# Substitutions in a minibinder against antibiotic biosynthesis monooxygenase

The target was antibiotic biosynthesis monooxygenase from Sinimarinibacterium flocculans.

Target sequence: MTTRDYIEWAPFRVRSGVSEAQLLASSAALQEQFVARQAGFRTRELLRSADGQWVDLVRWDSREAAETAMAAVGTSAACQAYFVLLEPSDAAGGVVLFEPVAVYA

Starting binder sequence: SEEEKEEILEEIMELLTEIGKANGGGFDKEEFEKSVEELDEDLFSNYSIEELRQFLDFLEEYLEERRLQ

This is the structural model for those sequences.
């Protein structure tokens, strides 16, 4: 039996004029109405750096689970209501998937 | 007014649908419409009219930017 988290690293900046309260309200709706319902979802953390960089850090059962969820965002108004608060990405969405190579506890 | 709030909310829902179609990822009209109703109950029901107007502006800006790319 092997359980591995595949890690989604989704960096972003928030669009000018969006308050933190607005971001968190849309983030909570996104969590409840979409992310938590996706097959293979494990955990999600919303992170912020001192310079205003944000990251959605999501853990999935597998790479396929993460990819399936990303392909399904068009089914969800909550996804769209979240995305519209974010600055456009200059890279292909900016999302990177990581495989844990070593885990220490 | 409540009438003005309802008009803005209807426009928000239309633009969310357009954005969902543009983003492509598995769009299904019936499923998306159900998600819009759920979102209204959980998110927009707590917005003031000023917050709804601001959100509408973000949607319009996002859609314009999406279509220019």
């Amino acid at each position: 039996m092997t359980t591995r988290d595949y890690i989604e690293w989704a960096p972003f900046r928030v669009r000018s004029g969006v308050s933190e309260a607005q971001l968190l309200a849309s983030s909570a709706a996104l969590q409840e109405q979409f992310v938590a319902r996706q097959a293979g979802f494990r955990t999600r953390e919303l992170l912020r750096s001192a310079d205003g960089q944000w990251v959605d850090l999501v853990r999935w059962d597998s790479r396929e689970a993460a990819e399936t969820a990303m392909a399904a965002v068009g089914t969800s108004a909550a996804c769209q209501a979240y995305f519209v608060l974010l600055e456009p990405s200059d890279a292909a969405g900016g999302v990177v998937l990581f495989e844990p190579v070593a885990v220490y506890a | 007014s409540e009438e003005e709030k309802e008009e803005i909310l209807e426009e928000i829902m239309e633009l969310l649908t357009e954005i969902g179609k543009a983003n492509g990822g598995g769009f299904d009209k019936e499923e998306f419409e159900k998600s819009v109703e759920e979102l209204d109950e959980d998110l927009f029901s707590n917005y003031s009219i000023e917050e709804l107007r601001q959100f509408l502006d973000f949607l319009e800006e996002y859609l314009e930017e999406r279509r220019l790319q």

All structures and binding outcomes described here came from computation, and none was measured.

## 1. Glu6→Arg/Gln54→Glu

In the starting binder, the first template, Glu6 of helix 1 had no stable target contact, while Gln54 of helix 3 hydrogen-bonded to the backbone of target Gly17. The pair was predicted to be harmless, and the template stayed. Arg6 also made no lasting contact, and Glu54 only grazed target Gln22, suggesting that the Gly17 bond was dispensable.

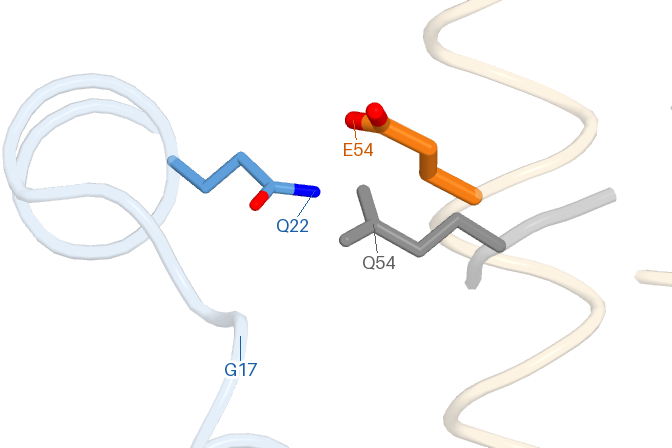
Gln54→Glu near target Gly17 and Gln22, with the old side chain gray, the new one orange and target residues blue. Each close-up shows one of several predicted models, with close polar atoms joined by dashes; the text follows the consensus of the predictions, so the two can differ.

## 2. Phe55→Val

Binder Phe55, in helix 3, lay against target Ala81, Val84 and Leu85. This variant was a poorer predicted binder and was dropped. The binder shifted its pose, leaving Val55 on target Gln80 and Ala81. Valine was probably too short to cover the same hydrophobic patch.

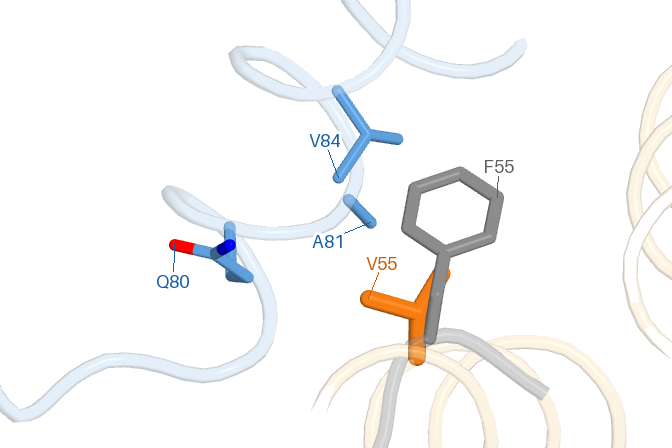
Phe55→Val with target Gln80, Ala81 and Val84, the two designs superimposed.

## 3. Phe32→Trp/Leu39→Arg

In binder helix 2, Phe32 covered target Thr75, Ser76, Ala77 and Gln80, and Leu39 rested on target Ala77 and Ala78. By the model, the variant was far less likely to bind, and it was discarded. No reliable pose emerged. A bulkier ring may not have fitted, or arginine may have placed a charge against nonpolar alanines.

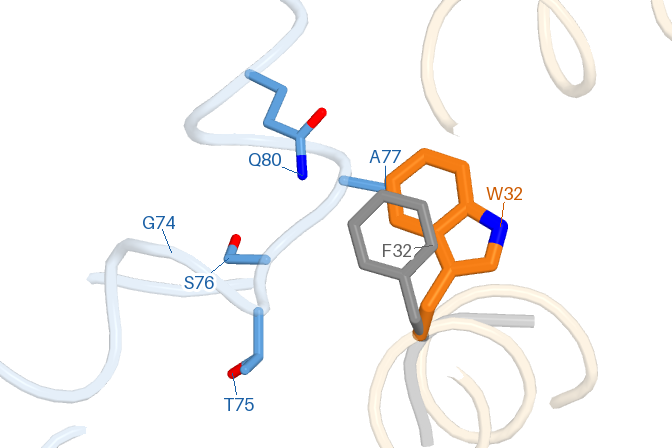
Phe32→Trp beside target Thr75, Ser76, Ala77 and Gln80.

## 4. Glu38→Lys/Leu43→Arg

Binder Glu38, in helix 2, touched target Gln33 and formed a salt bridge with target Arg37. Further along that helix, Leu43 met target Ala25. The substitutions were predicted to be very harmful and were not kept. The model could not place the binder with confidence. Lysine could have repelled Arg37, and arginine may have suited the alanine surface poorly, but the effects could not be separated.

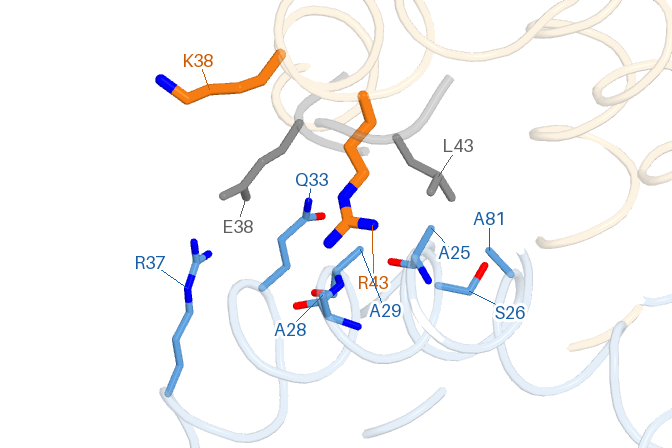
Glu38→Lys/Leu43→Arg near target Ala25, Gln33 and Arg37, the two designs superimposed.

## 5. Glu38→Lys/Leu59→Gln

The binder's Glu38, partner of target Arg37, was now changed along with Leu59, which sat on target Val84 from helix 3. Binding was predicted to weaken greatly, so the template stood. Again the pose was uncertain. Sharing Lys38 with variant 4 cast suspicion on the charge reversal, although polar Gln59 could also have contributed.

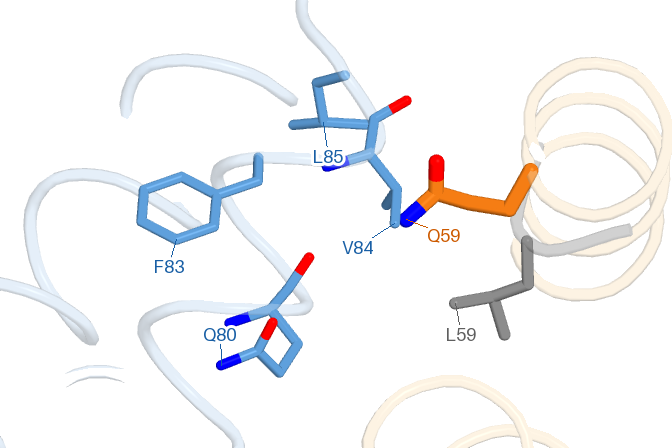
Leu59→Gln near target Phe83, Val84 and Leu85, the two designs superimposed.

## 6. Glu61→Arg

Glu61 of binder helix 3 lay along target Arg15 and made a salt bridge with it. The substitution was predicted to be harmless but was not adopted. Arg61 ended up near the like-charged Arg15. Long, flexible side chains may have let water screen the repulsion at this target loop.

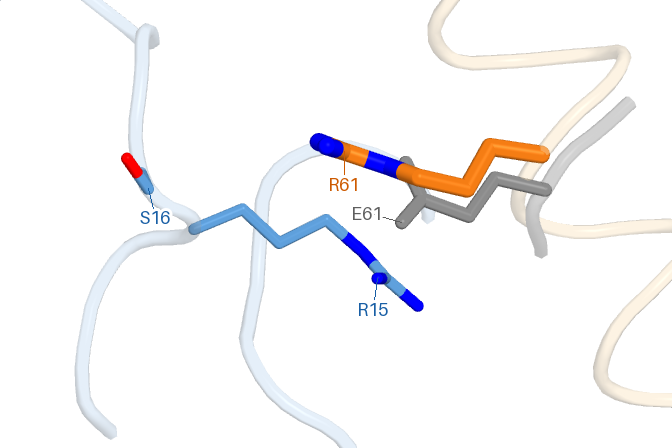
Glu61→Arg beside target Arg15 and Ser16.

## 7. Val36→Ala/Gln54→Glu

Val36 of binder helix 2 pressed against target Ala77, and binder Gln54 bonded to the backbone of target Gly17. This variant was predicted to bind more tightly and became the template. Ala36 only brushed Ala77, while Glu54 hydrogen-bonded to target Gln22. Alanine favors helices more than valine does and may have eased the fit. Glu54 had brought no gain alongside Arg6 in variant 1, but neither substitution was tested alone, so the credit belonged to the pair.

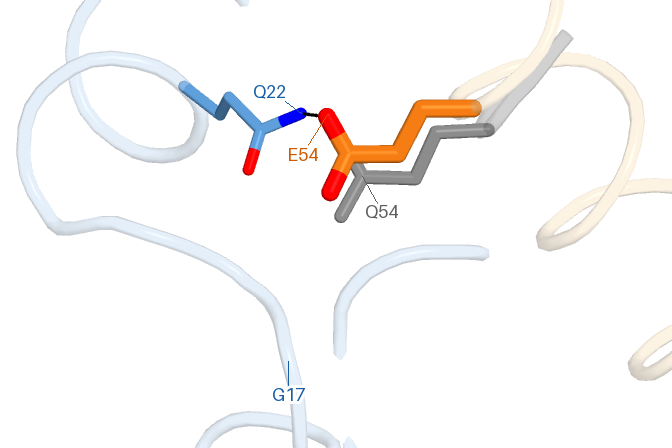
Gln54→Glu with target Gly17 and Gln22.

## 8. Phe27→Asn

Phe27, in the binder loop between helices 1 and 2, made only glancing contact with target Gly74. The model made this variant much less likely to bind, and it was set aside. Asn27 had no stable target contact. Binder Gly25 lost its backbone hydrogen bond to Gly74, and binder Phe58 left target Arg15. The ring may have held the loop in shape, a role that its own target contact would not reveal.

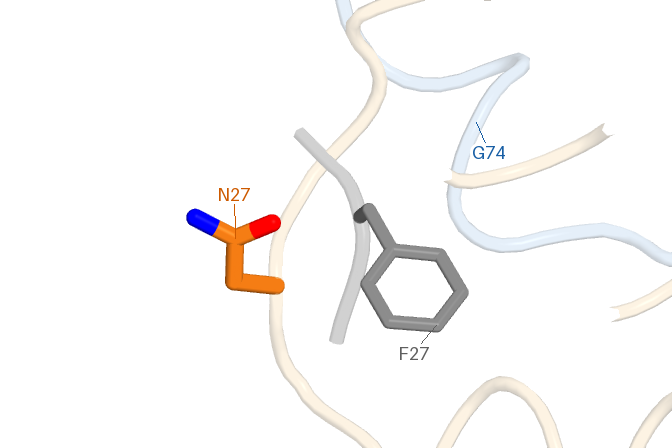
Phe27→Asn beside target Gly74.

## 9. Leu43→Phe

In the current template, binder Leu43 touched target Ala25 and Ser26. Phenylalanine was predicted to leave binding about the same and was not retained. The ring additionally reached target Ala29, but binder Asp42 moved away from target Glu32 and lost its hydrogen bond to target Gln33. Binder Phe55 also slipped off target Leu85, so gains and losses may have cancelled.

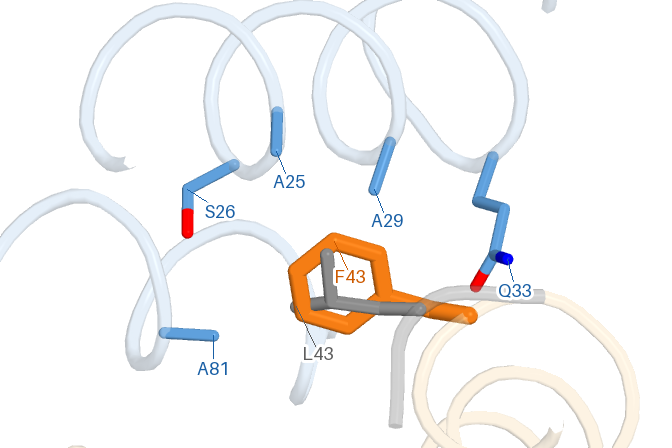
Leu43→Phe with target Ala25, Ser26, Ala29 and Gln33.

## 10. Ser35→Leu/Asp42→Asn

In binder helix 2, Ser35 sat against target Ser76 and hydrogen-bonded to the backbone of target Ala77. Binder Asp42 bonded to target Gln33, close to the like charge of target Glu32. The variant was a far poorer predicted binder and was dropped. It docked differently, with Leu35 on target Arg15 and Val84 and Asn42 skimming target Gln80. Leucine's bulk and lack of a hydroxyl plausibly disrupted the original fit, though Asn42 could have shared the blame.

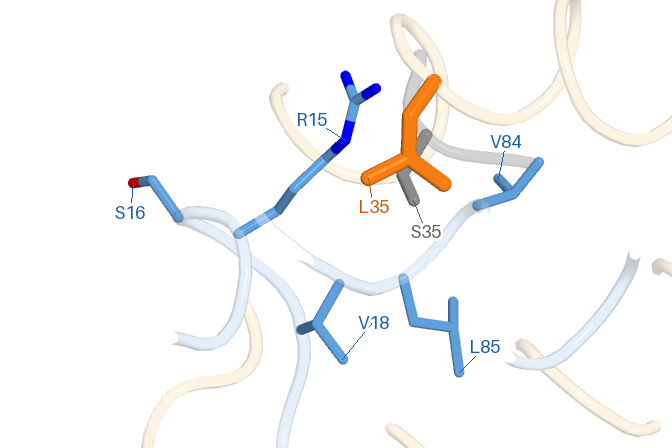
Ser35→Leu near target Arg15, Val84 and Leu85, the two designs superimposed.

## 11. Leu59→Ala

Binder Leu59 leaned on target Val84. Replacing it with alanine was predicted to strengthen binding, and this variant became the template. Ala59 scarcely reached Val84, so added contact there did not explain the gain. A small, helix-favoring residue may have let neighboring side chains settle better.

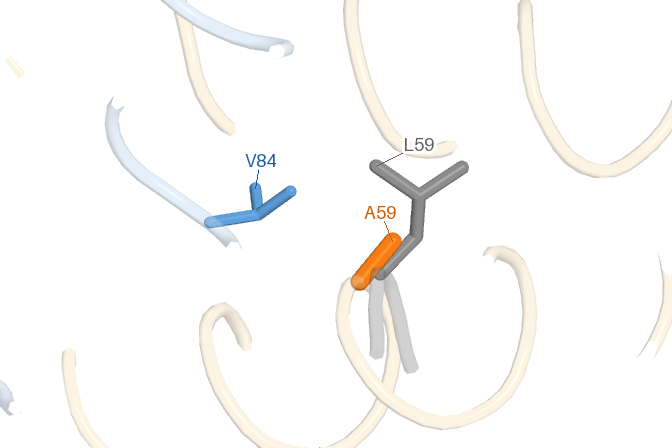
Leu59→Ala beside target Val84.

## 12. Ser35→Asp/Phe58→Asn

Binder Ser35 bonded to the backbone of target Ala77, while Phe58 of binder helix 3 spanned target Arg15, Gly17, Val18 and Leu85. The variant was predicted to bind more weakly and was not kept. Asp35 made only faint contacts, without the hydrogen bond, and Asn58 retained just Arg15. Binder Gly25 also lost a backbone bond to target Val73. Losing either the serine's bond or the ring's broad coverage could have accounted for the decline.

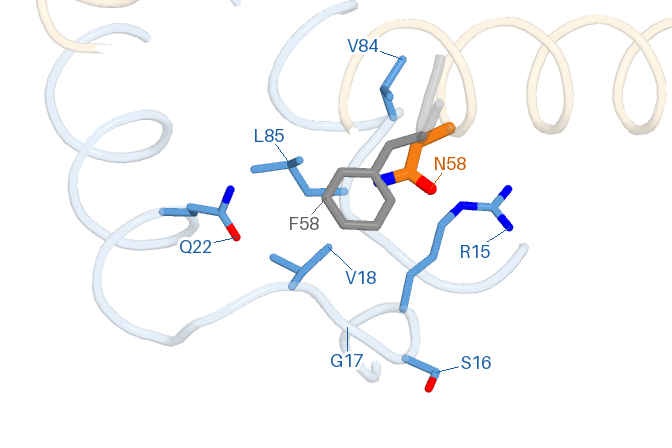
Phe58→Asn with target Arg15, Gly17, Val18 and Leu85.

## 13. Glu31→Lys

Glu31 of binder helix 2 rested against target Thr75. The charge reversal was predicted to be harmless, and the template was unchanged. Lys31 kept the contact, which probably depended on the side chain's carbon stem more than its charge.

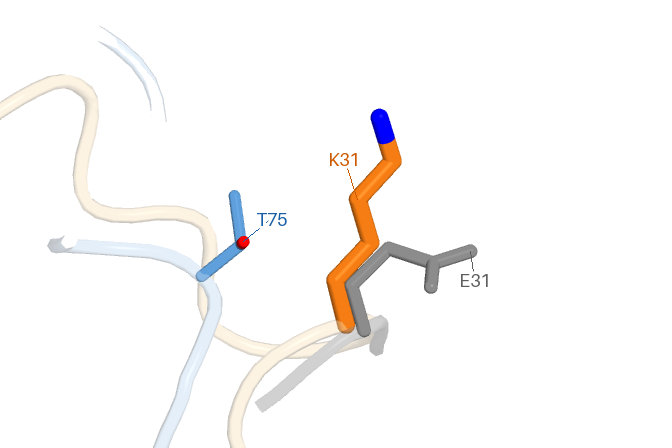
Glu31→Lys beside target Thr75.

## 14. Phe55→Tyr/Glu61→Ser

Binder Phe55 covered target Ala81, Val84 and Leu85, and binder Glu61 paired with target Arg15. By the model, the variant was about as likely to bind as the template, which stayed. Tyr55 preserved the ring's contacts and added a hydrogen bond to the Ala81 backbone, while Ser61 hydrogen-bonded to Arg15. Binder Phe58, however, lost touch with target Arg15 and Leu85, perhaps offsetting any benefit.

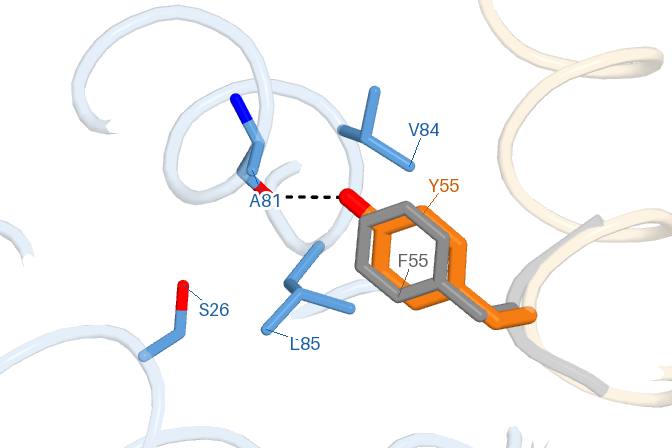
Phe55→Tyr with target Ala81, Val84 and Leu85.

## 15. Tyr62→Ala

Tyr62 of binder helix 3 lay on target Phe83 and Val84. Removing the ring was predicted to make little difference to binding, and the substitution was not carried forward. Ala62 still met Val84, binder Ala59 drew closer to it, and binder Ser35 nestled against target Ala77. These adjustments may have compensated for the lost Phe83 contact.

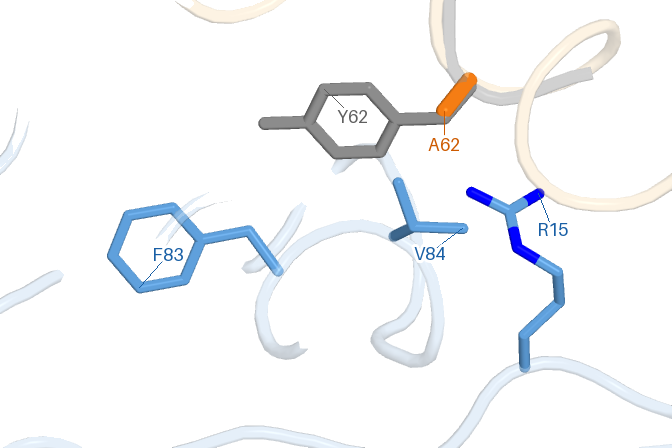
Tyr62→Ala near target Phe83 and Val84.

## 16. Leu43→Phe

This substitution returned on the template containing Ala59, where binder Leu43 still touched target Ala25 and Ser26. It was predicted to be harmless, and leucine stayed. As before, the ring reached target Ala29 while binder Asp42 lost its bond to target Gln33, again suggesting an even trade.

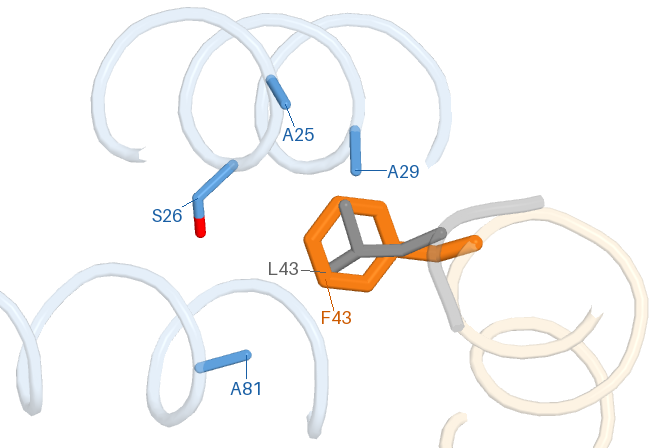
Leu43→Phe with target Ala25, Ser26 and Ala29.

## 17. Lys34→Glu

Lys34 of binder helix 2 had no persistent target contact. The variant was neither a better nor a poorer predicted binder, and the template stood. Glu34 likewise stayed clear of the target, which probably explained why its charge mattered little.

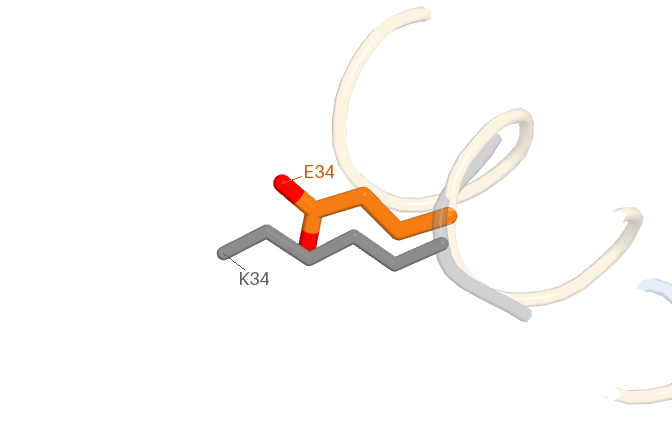
Lys34→Glu, with no target residue close enough to be drawn.

## The resulting design and what the target favors

The best design came from variant 11 and carried Val36→Ala/Gln54→Glu/Leu59→Ala. It was a better predicted binder than the starting design, with a confidently modelled interface, although Glu54's bond to target Gln22 no longer appeared.

Final binder sequence: SEEEKEEILEEIMELLTEIGKANGGGFDKEEFEKSAEELDEDLFSNYSIEELREFLDFAEEYLEERRLQ

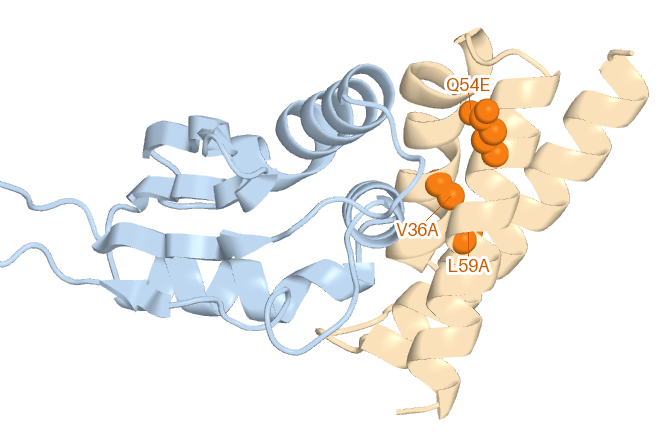
The whole final complex, with the target pale blue, the binder pale orange and side chains that differ from the start as orange spheres.

The predictions favored an aromatic ring at binder position 55 over target Ala81, Val84 and Leu85, and phenylalanine at binder position 27, probably supporting the glycine loop that bonded to the backbone of target Ala71, Val73 and Gly74. They also favored keeping binder Phe32, Leu39 and Phe58 for nonpolar packing, Ser35 for its bond to target Ala77, and Glu38 opposite target Arg37, though these were only changed in pairs. Binder Leu16, Ile19 and Asn23 met target Gln80 but went untested.

Larger side chains were not always preferred. Alanine was favored at binder position 59 and, together with Glu54, at 36. Binder position 43 accepted leucine or phenylalanine, 62 did without its ring, and 31, 34 and 61 tolerated charge reversal. The predictions argued against removing the rings at binder positions 27 and 55 and, less certainly, against bulk or charge at 35 and positive charge at 38, 39 or 43.